The target was a mobilization protein from Alphaproteobacteria, or possibly one domain of it. Its site was largely helical, combining alanines, leucines and aromatic side chains with several charged residues.

Target sequence: MPRQKPTDRIEALRQKRAQLDAQLKAAEARATEQARKEDTRRKVIAGALALEHMSKNPNSEFAKIMGKLLDEYVRTNDRYLFPSLPTKPETEQASVDPAPTPAMGEVAAE

Starting minibinder, 65 residues long: PGIIELVGDLFVDLVESILEKFKTASKGDRQRIINETFDIYAPKLEALIRRYKRANGLPQDDENQ

All structures and effects on binding described here came from a structure prediction model, so they are presumably sensible estimates, but none was measured. Each variant was built on and compared with the baseline, the best design up to that point. Substitutions always refer to the binder.

## Variant 1: position 18

Isoleucine 18 to threonine altered a residue of the first helix that grazed the target's Leu49. The variant was predicted to bind worse and was set aside. It could not be placed reliably on the target, but a smaller, more polar side chain may have weakened packing at the interface edge or within the binder.

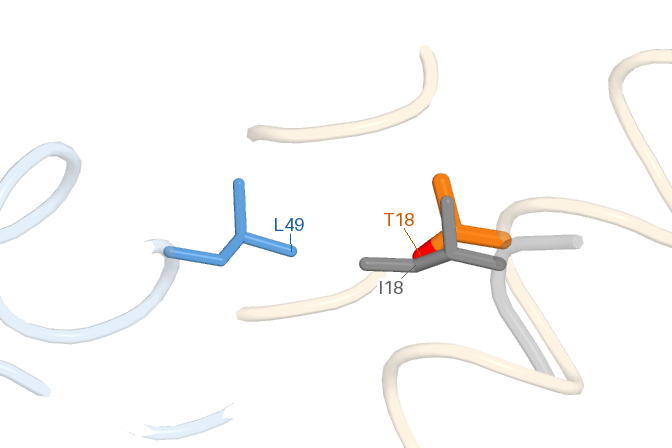
Isoleucine 18 to threonine, with the old side chain in gray, the new one in orange and the target's Leu49 in blue. In every panel, a dashed line is a polar contact in that particular model; the text follows the consensus of the predictions, so the two can differ.

## Variant 2: position 52

Tyrosine 52 to phenylalanine removed the hydroxyl from a ring in the second helix that rested against the target's Tyr73. The predicted effect was neutral, and the baseline stayed. Phenylalanine touched Tyr73 only lightly, suggesting that neither the hydroxyl nor the closer contact contributed much.

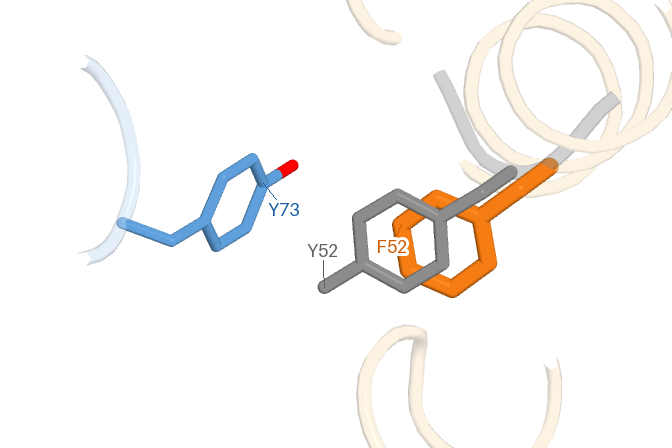
Tyrosine 52 to phenylalanine beside the target's Tyr73.

## Variant 3: position 53

Lysine 53 to histidine replaced a residue of the second helix that formed a salt bridge with the target's Glu72. This variant came out far ahead in the prediction and became the baseline. His53 made hydrogen bonds to both Glu72 and Tyr73 of the target. A compact ring that can donate and accept hydrogen bonds probably suited this pair better than a long, flexible lysine.

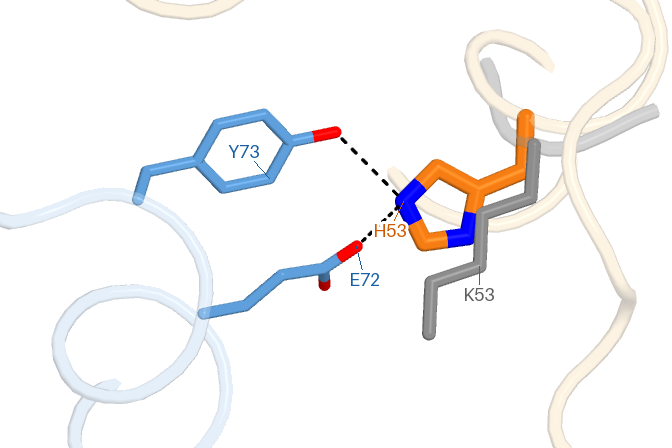
Lysine 53 to histidine with the target's Glu72 and Tyr73.

## Variant 4: positions 11, 45 and 65

Phenylalanine 11 to serine came with leucine 45 to valine and glutamine 65 to tryptophan. From the first helix, Phe11 had lain against the target's Ala46, Ala50, Phe62 and Met66. From the second, Leu45 had met the target's Phe62, Ile65 and Met66, while the terminal Gln65 had no regular partner.

The variant scored far below the baseline and had no dependable binding arrangement. Shrinking two side chains on the same hydrophobic patch plausibly left it poorly covered, although no single substitution could be blamed.

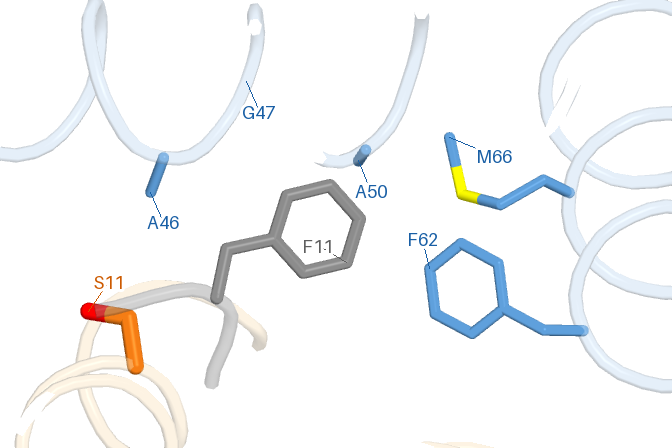
Phenylalanine 11 to serine, overlaid on the baseline pose, with the target's Ala46, Ala50, Phe62 and Met66.

## Variant 5: position 41

Tyrosine 41 to lysine changed a residue of the second helix that only brushed the target's Phe62. The predicted effect was strongly negative, and the binder's placement became uncertain. So light a contact did not explain the loss. The ring may have supported the binder's own packing, or a charge may have been unwelcome near the hydrophobic surface.

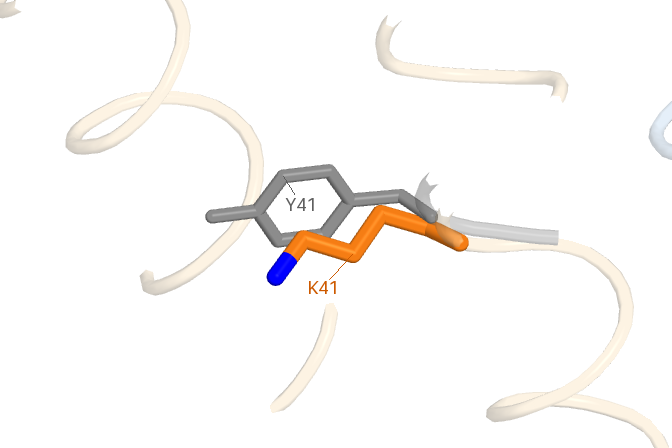
Tyrosine 41 to lysine, with no target residue near enough to draw.

## Variant 6: positions 27, 29 and 53

Lysine 27 to arginine and aspartate 29 to glutamate, at positions without lasting target contacts, accompanied histidine 53 to lysine. His53 had been hydrogen bonded to the target's Glu72 and Tyr73. The variant came out far behind in the prediction. Lys53 returned to its salt bridge with Glu72, and the other two positions still had no partners. Together with variant 3, this pointed to the loss of histidine as the likely cause.

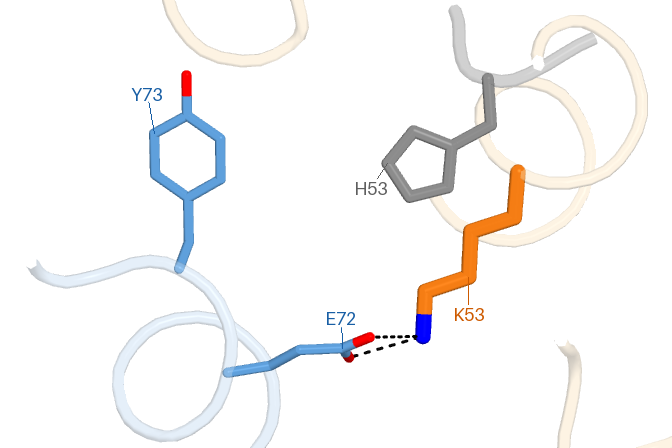
Histidine 53 to lysine with the target's Glu72 and Tyr73.

## Variant 7: positions 7, 11 and 38

Valine 7 to alanine, phenylalanine 11 to tyrosine and phenylalanine 38 to asparagine were made together. Val7 had leaned on the target's Leu69, and Phe11 on its Ala46, Ala50, Phe62 and Met66. Phe38, in the second helix, had covered the target's Leu49, Ala50, His53 and Phe62.

The variant was predicted to bind far worse, with no trustworthy placement. Each substitution removed nonpolar surface or added a polar group, which is costly to bury without a partner, so any of them could have contributed.

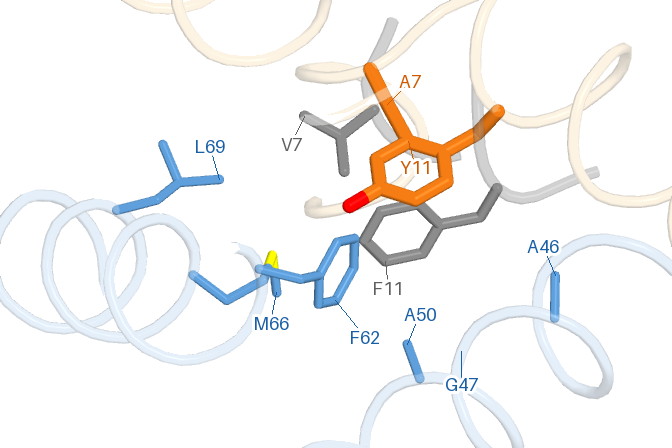
Phenylalanine 11 to tyrosine and valine 7 to alanine, overlaid on the baseline pose, with the target's Ala46, Ala50, Phe62, Met66 and Leu69.

## Variant 8: positions 8, 38 and 65

Glycine 8 to glutamine joined phenylalanine 38 to histidine and glutamine 65 to tryptophan. Gly8 had just reached the target's Lys43, Phe38 had occupied the patch around its Leu49 and Phe62, and Gln65 had no steady partner. The variant scored far below the baseline, and its contacts could not be assigned. Histidine may have been too polar for the patch, or glutamine too large for the space at position 8.

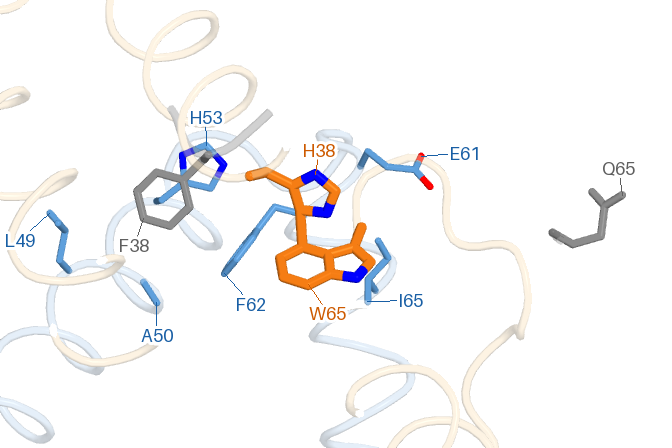
Phenylalanine 38 to histidine and glutamine 65 to tryptophan, overlaid on the baseline pose, with the target's Leu49, Ala50, His53, Glu61, Phe62 and Ile65.

## Variant 9: positions 38, 45 and 52

Phenylalanine 38 to leucine, leucine 45 to phenylalanine and tyrosine 52 to isoleucine reshaped the face of the second helix. Phe38 and Leu45 had shared the target's Phe62 among their partners, and Tyr52 by now only skimmed its Tyr73. The predicted effect was strongly negative, leaving no clear docking position. All the new residues were hydrophobic, so shape apparently mattered as well as nonpolar character.

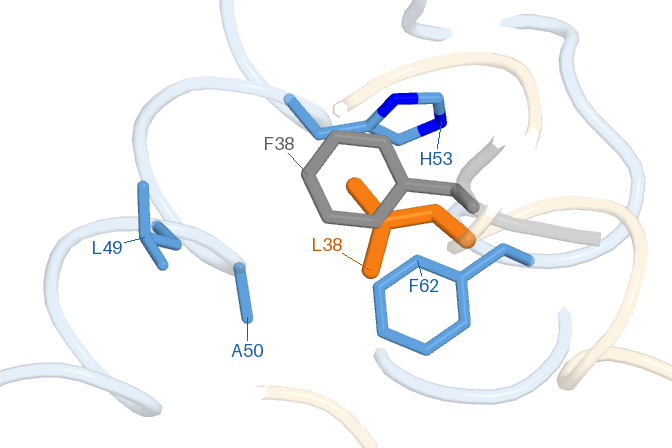
Phenylalanine 38 to leucine with the target's Leu49, Ala50, His53 and Phe62.

## Variant 10: position 7

Valine 7 to tyrosine enlarged a side chain of the first helix that sat against the target's Leu69. The variant came out far behind in the prediction and lacked a reliable pose. A space that accommodated valine probably could not take a large ring with a polar tip.

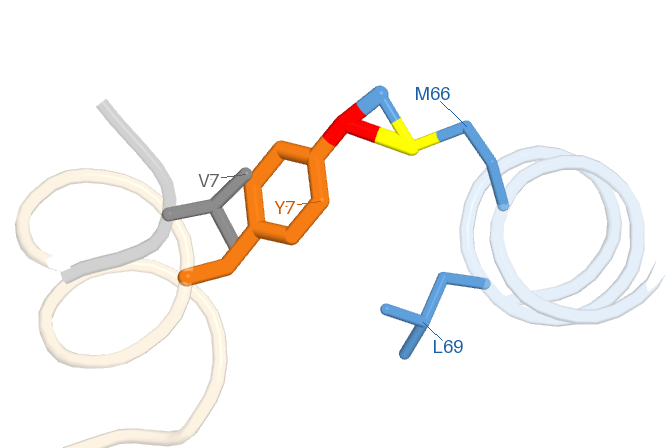
Valine 7 to tyrosine with the target's Met66 and Leu69.

## Variant 11: position 38

Phenylalanine 38 to alanine removed the ring that contacted the target's Leu49, Ala50, His53 and Phe62. The variant was predicted to bind far worse, and no convincing arrangement emerged. This substitution isolated position 38 and supported the inference that its ring was an anchor of the interface.

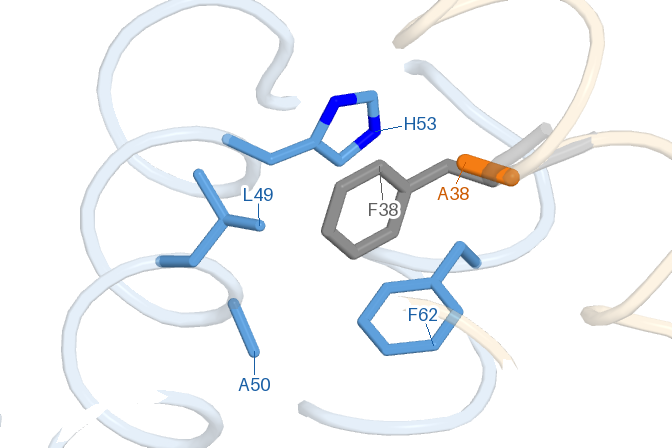
Phenylalanine 38 to alanine, overlaid on the baseline pose, with the target's Leu49, Ala50, His53 and Phe62.

## Variant 12: positions 23, 46 and 62

Lysine 23 to glutamate, glutamate 46 to leucine and aspartate 62 to glutamate were combined. Only Glu46, in the second helix, had engaged the target, lying against Ile65 and near the similarly charged Glu61. The variant scored about level with the baseline and was not kept.

Leu46 retained the Ile65 contact without the repulsion. Elsewhere, the binder's Glu5 gained a salt bridge to the target's Lys43 but also approached its Asp39. These changes may have been small or may have cancelled out.

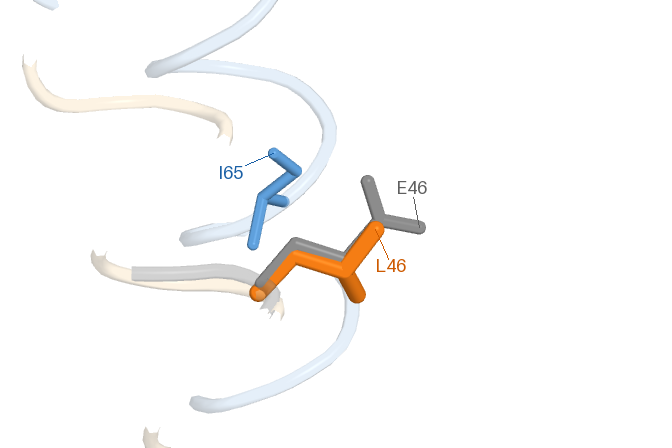
Glutamate 46 to leucine beside the target's Ile65.

## Variant 13: positions 12, 38 and 63

Valine 12 to leucine came with phenylalanine 38 to methionine and glutamate 63 to leucine. Val12 had pressed against the target's Arg42 and Lys43, Phe38 had covered the patch around its Phe62, and Glu63 in the binder's tail had grazed its Lys68. The predicted effect was strongly negative, with the pose unresolved. Flexible methionine may have been a poor replacement for a flat ring, though the other substitutions could also have mattered.

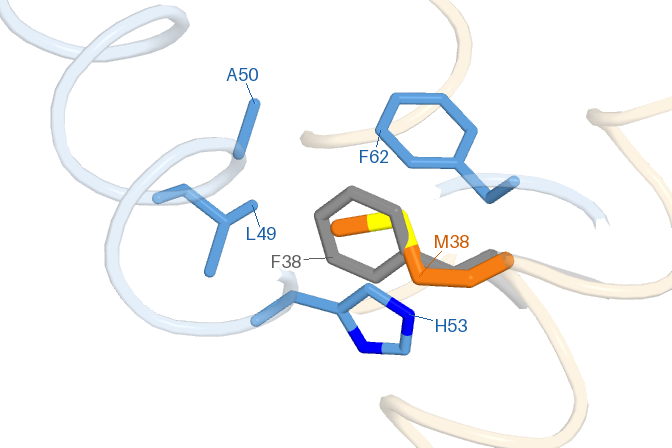
Phenylalanine 38 to methionine with the target's Leu49, Ala50, His53 and Phe62.

## Variant 14: positions 15, 46 and 58

This variant carried valine 15 to alanine, glutamate 46 to leucine and leucine 58 to glutamate. Val15 had rested on the target's Ala46, Glu46 had met its Ile65 near Glu61, and the loop residue Leu58 had brushed its Tyr73. The variant came out behind in the prediction.

Ala15 touched the target's Ala46 and Leu49 only lightly, as Leu46 did its Ile65. Glu58 made a hydrogen bond to the target's Tyr73 but lay near its Glu72. Looser packing and this new repulsion possibly outweighed the added bond.

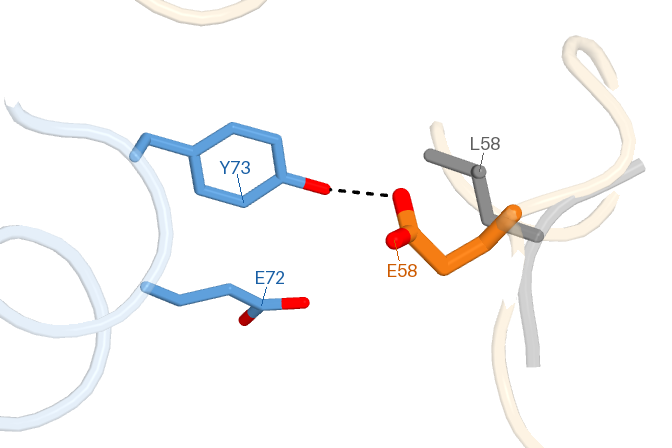
Leucine 58 to glutamate with the target's Glu72 and Tyr73.

## Variant 15: position 15

Valine 15 to asparagine put a polar side chain where the first helix met the target's Ala46. The variant was predicted to bind about as well as the baseline, so valine stayed. Asn15 lay against both Ala46 and Leu49 of the target, suggesting that this position could tolerate polarity when contact was preserved.

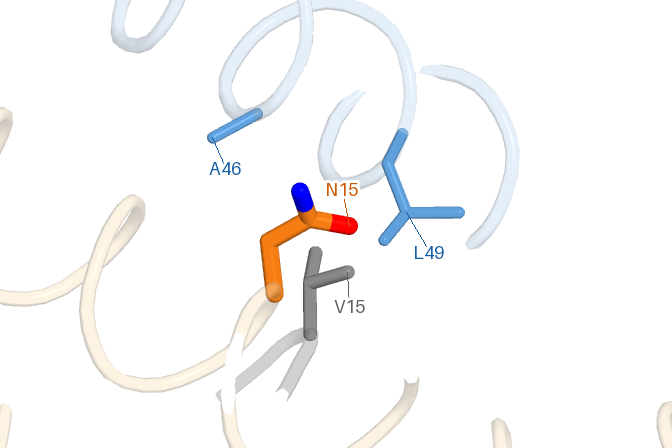
Valine 15 to asparagine with the target's Ala46 and Leu49.

## Variant 16: position 61

Aspartate 61 to glutamate lengthened a tail residue in marginal contact with the target's Lys68. The predicted effect was negligible, and the baseline was unchanged. The new glutamate had no persistent partner, so the original contact probably counted for little.

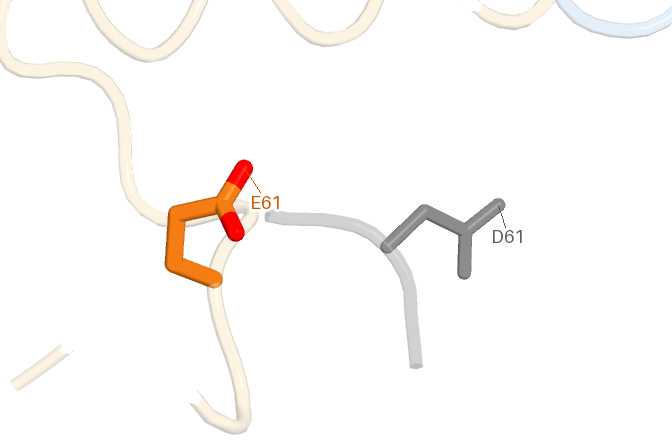
Aspartate 61 to glutamate, with the old binder overlaid on the new pose and no target residue near enough to draw.

## Variant 17: positions 4, 11 and 46

Isoleucine 4 to phenylalanine was combined with phenylalanine 11 to leucine and glutamate 46 to lysine. Ile4, early in the first helix, had made no consistent contact. Phe11 had met the target's Ala46, Ala50, Phe62 and Met66, and Glu46 had lain on its Ile65 near Glu61. The variant was predicted to bind better and became the baseline.

Phe4 reached the target's Leu70, Tyr73 and Val74, while Leu11 kept the partners of Phe11. Lys46 only skimmed Ile65 but removed the like-charge pairing. The binder's Ile3 also gained contact with the target's Leu69, and its Glu5 formed a salt bridge with the target's Lys43. Wider hydrophobic coverage and reduced repulsion were both plausible reasons, but their shares could not be separated.

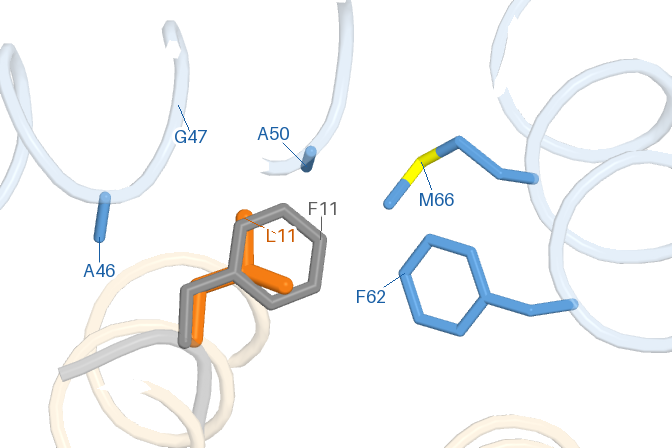
Phenylalanine 11 to leucine with the target's Ala46, Ala50, Phe62 and Met66.

## Variant 18: position 42

Alanine 42 to valine added bulk where the second helix met the target's Glu61 and Phe62. The variant came out about even in the prediction and was not kept. Val42 retained both partners. The binder's Val7 gained contact with the target's Met66, and Lys46 formed a salt bridge with Glu61. Meanwhile, the binder's Leu11 lost Met66 and its His53 lost the hydrogen bond to the target's Glu72, so gains and losses may have balanced.

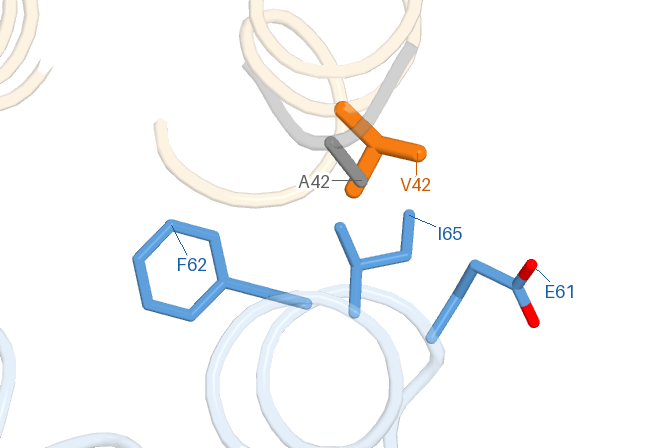
Alanine 42 to valine with the target's Glu61, Phe62 and Ile65.

## What the predictions favored

The best design overall was variant 17, which carried Phe4, Leu11, Lys46 and His53. It was predicted to bind far better than the start, and its interface was modelled with confidence.

Final sequence: PGIFELVGDLLVDLVESILEKFKTASKGDRQRIINETFDIYAPKLKALIRRYHRANGLPQDDENQ

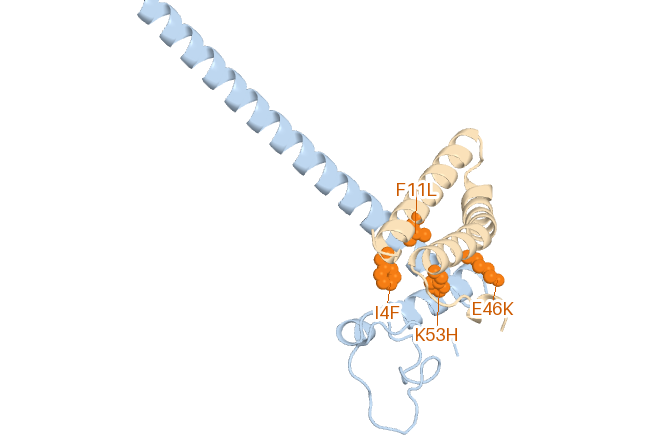
The whole final complex, with the target in pale blue, the binder in pale orange and side chains that differ from the start as orange spheres.

The predictions favored a closely fitted hydrophobic face spanning both binder helices. At its center were phenylalanine at 38, leucine or phenylalanine at 11 and leucine at 45, gathered around the target's Phe62. Valine was preferred to tyrosine at 7, and the best design extended the face toward the target's Tyr73 with Ile3 and Phe4. Among polar contacts, the clearest preference was histidine at binder position 53, hydrogen bonded to the target's Glu72 and Tyr73. The binder's Glu5 and Asp9 paired with the target's Lys43, although neither was varied.

Binder positions 15, 42, 46, 52 and 61 allowed some latitude. The predictions argued against removing the ring at 38, returning to lysine at 53, or putting threonine at 18 or lysine at 41, however light those last contacts looked. Less directly, the combined substitutions cautioned against small or polar side chains in the hydrophobic center and against an acidic residue beside the target's Glu72.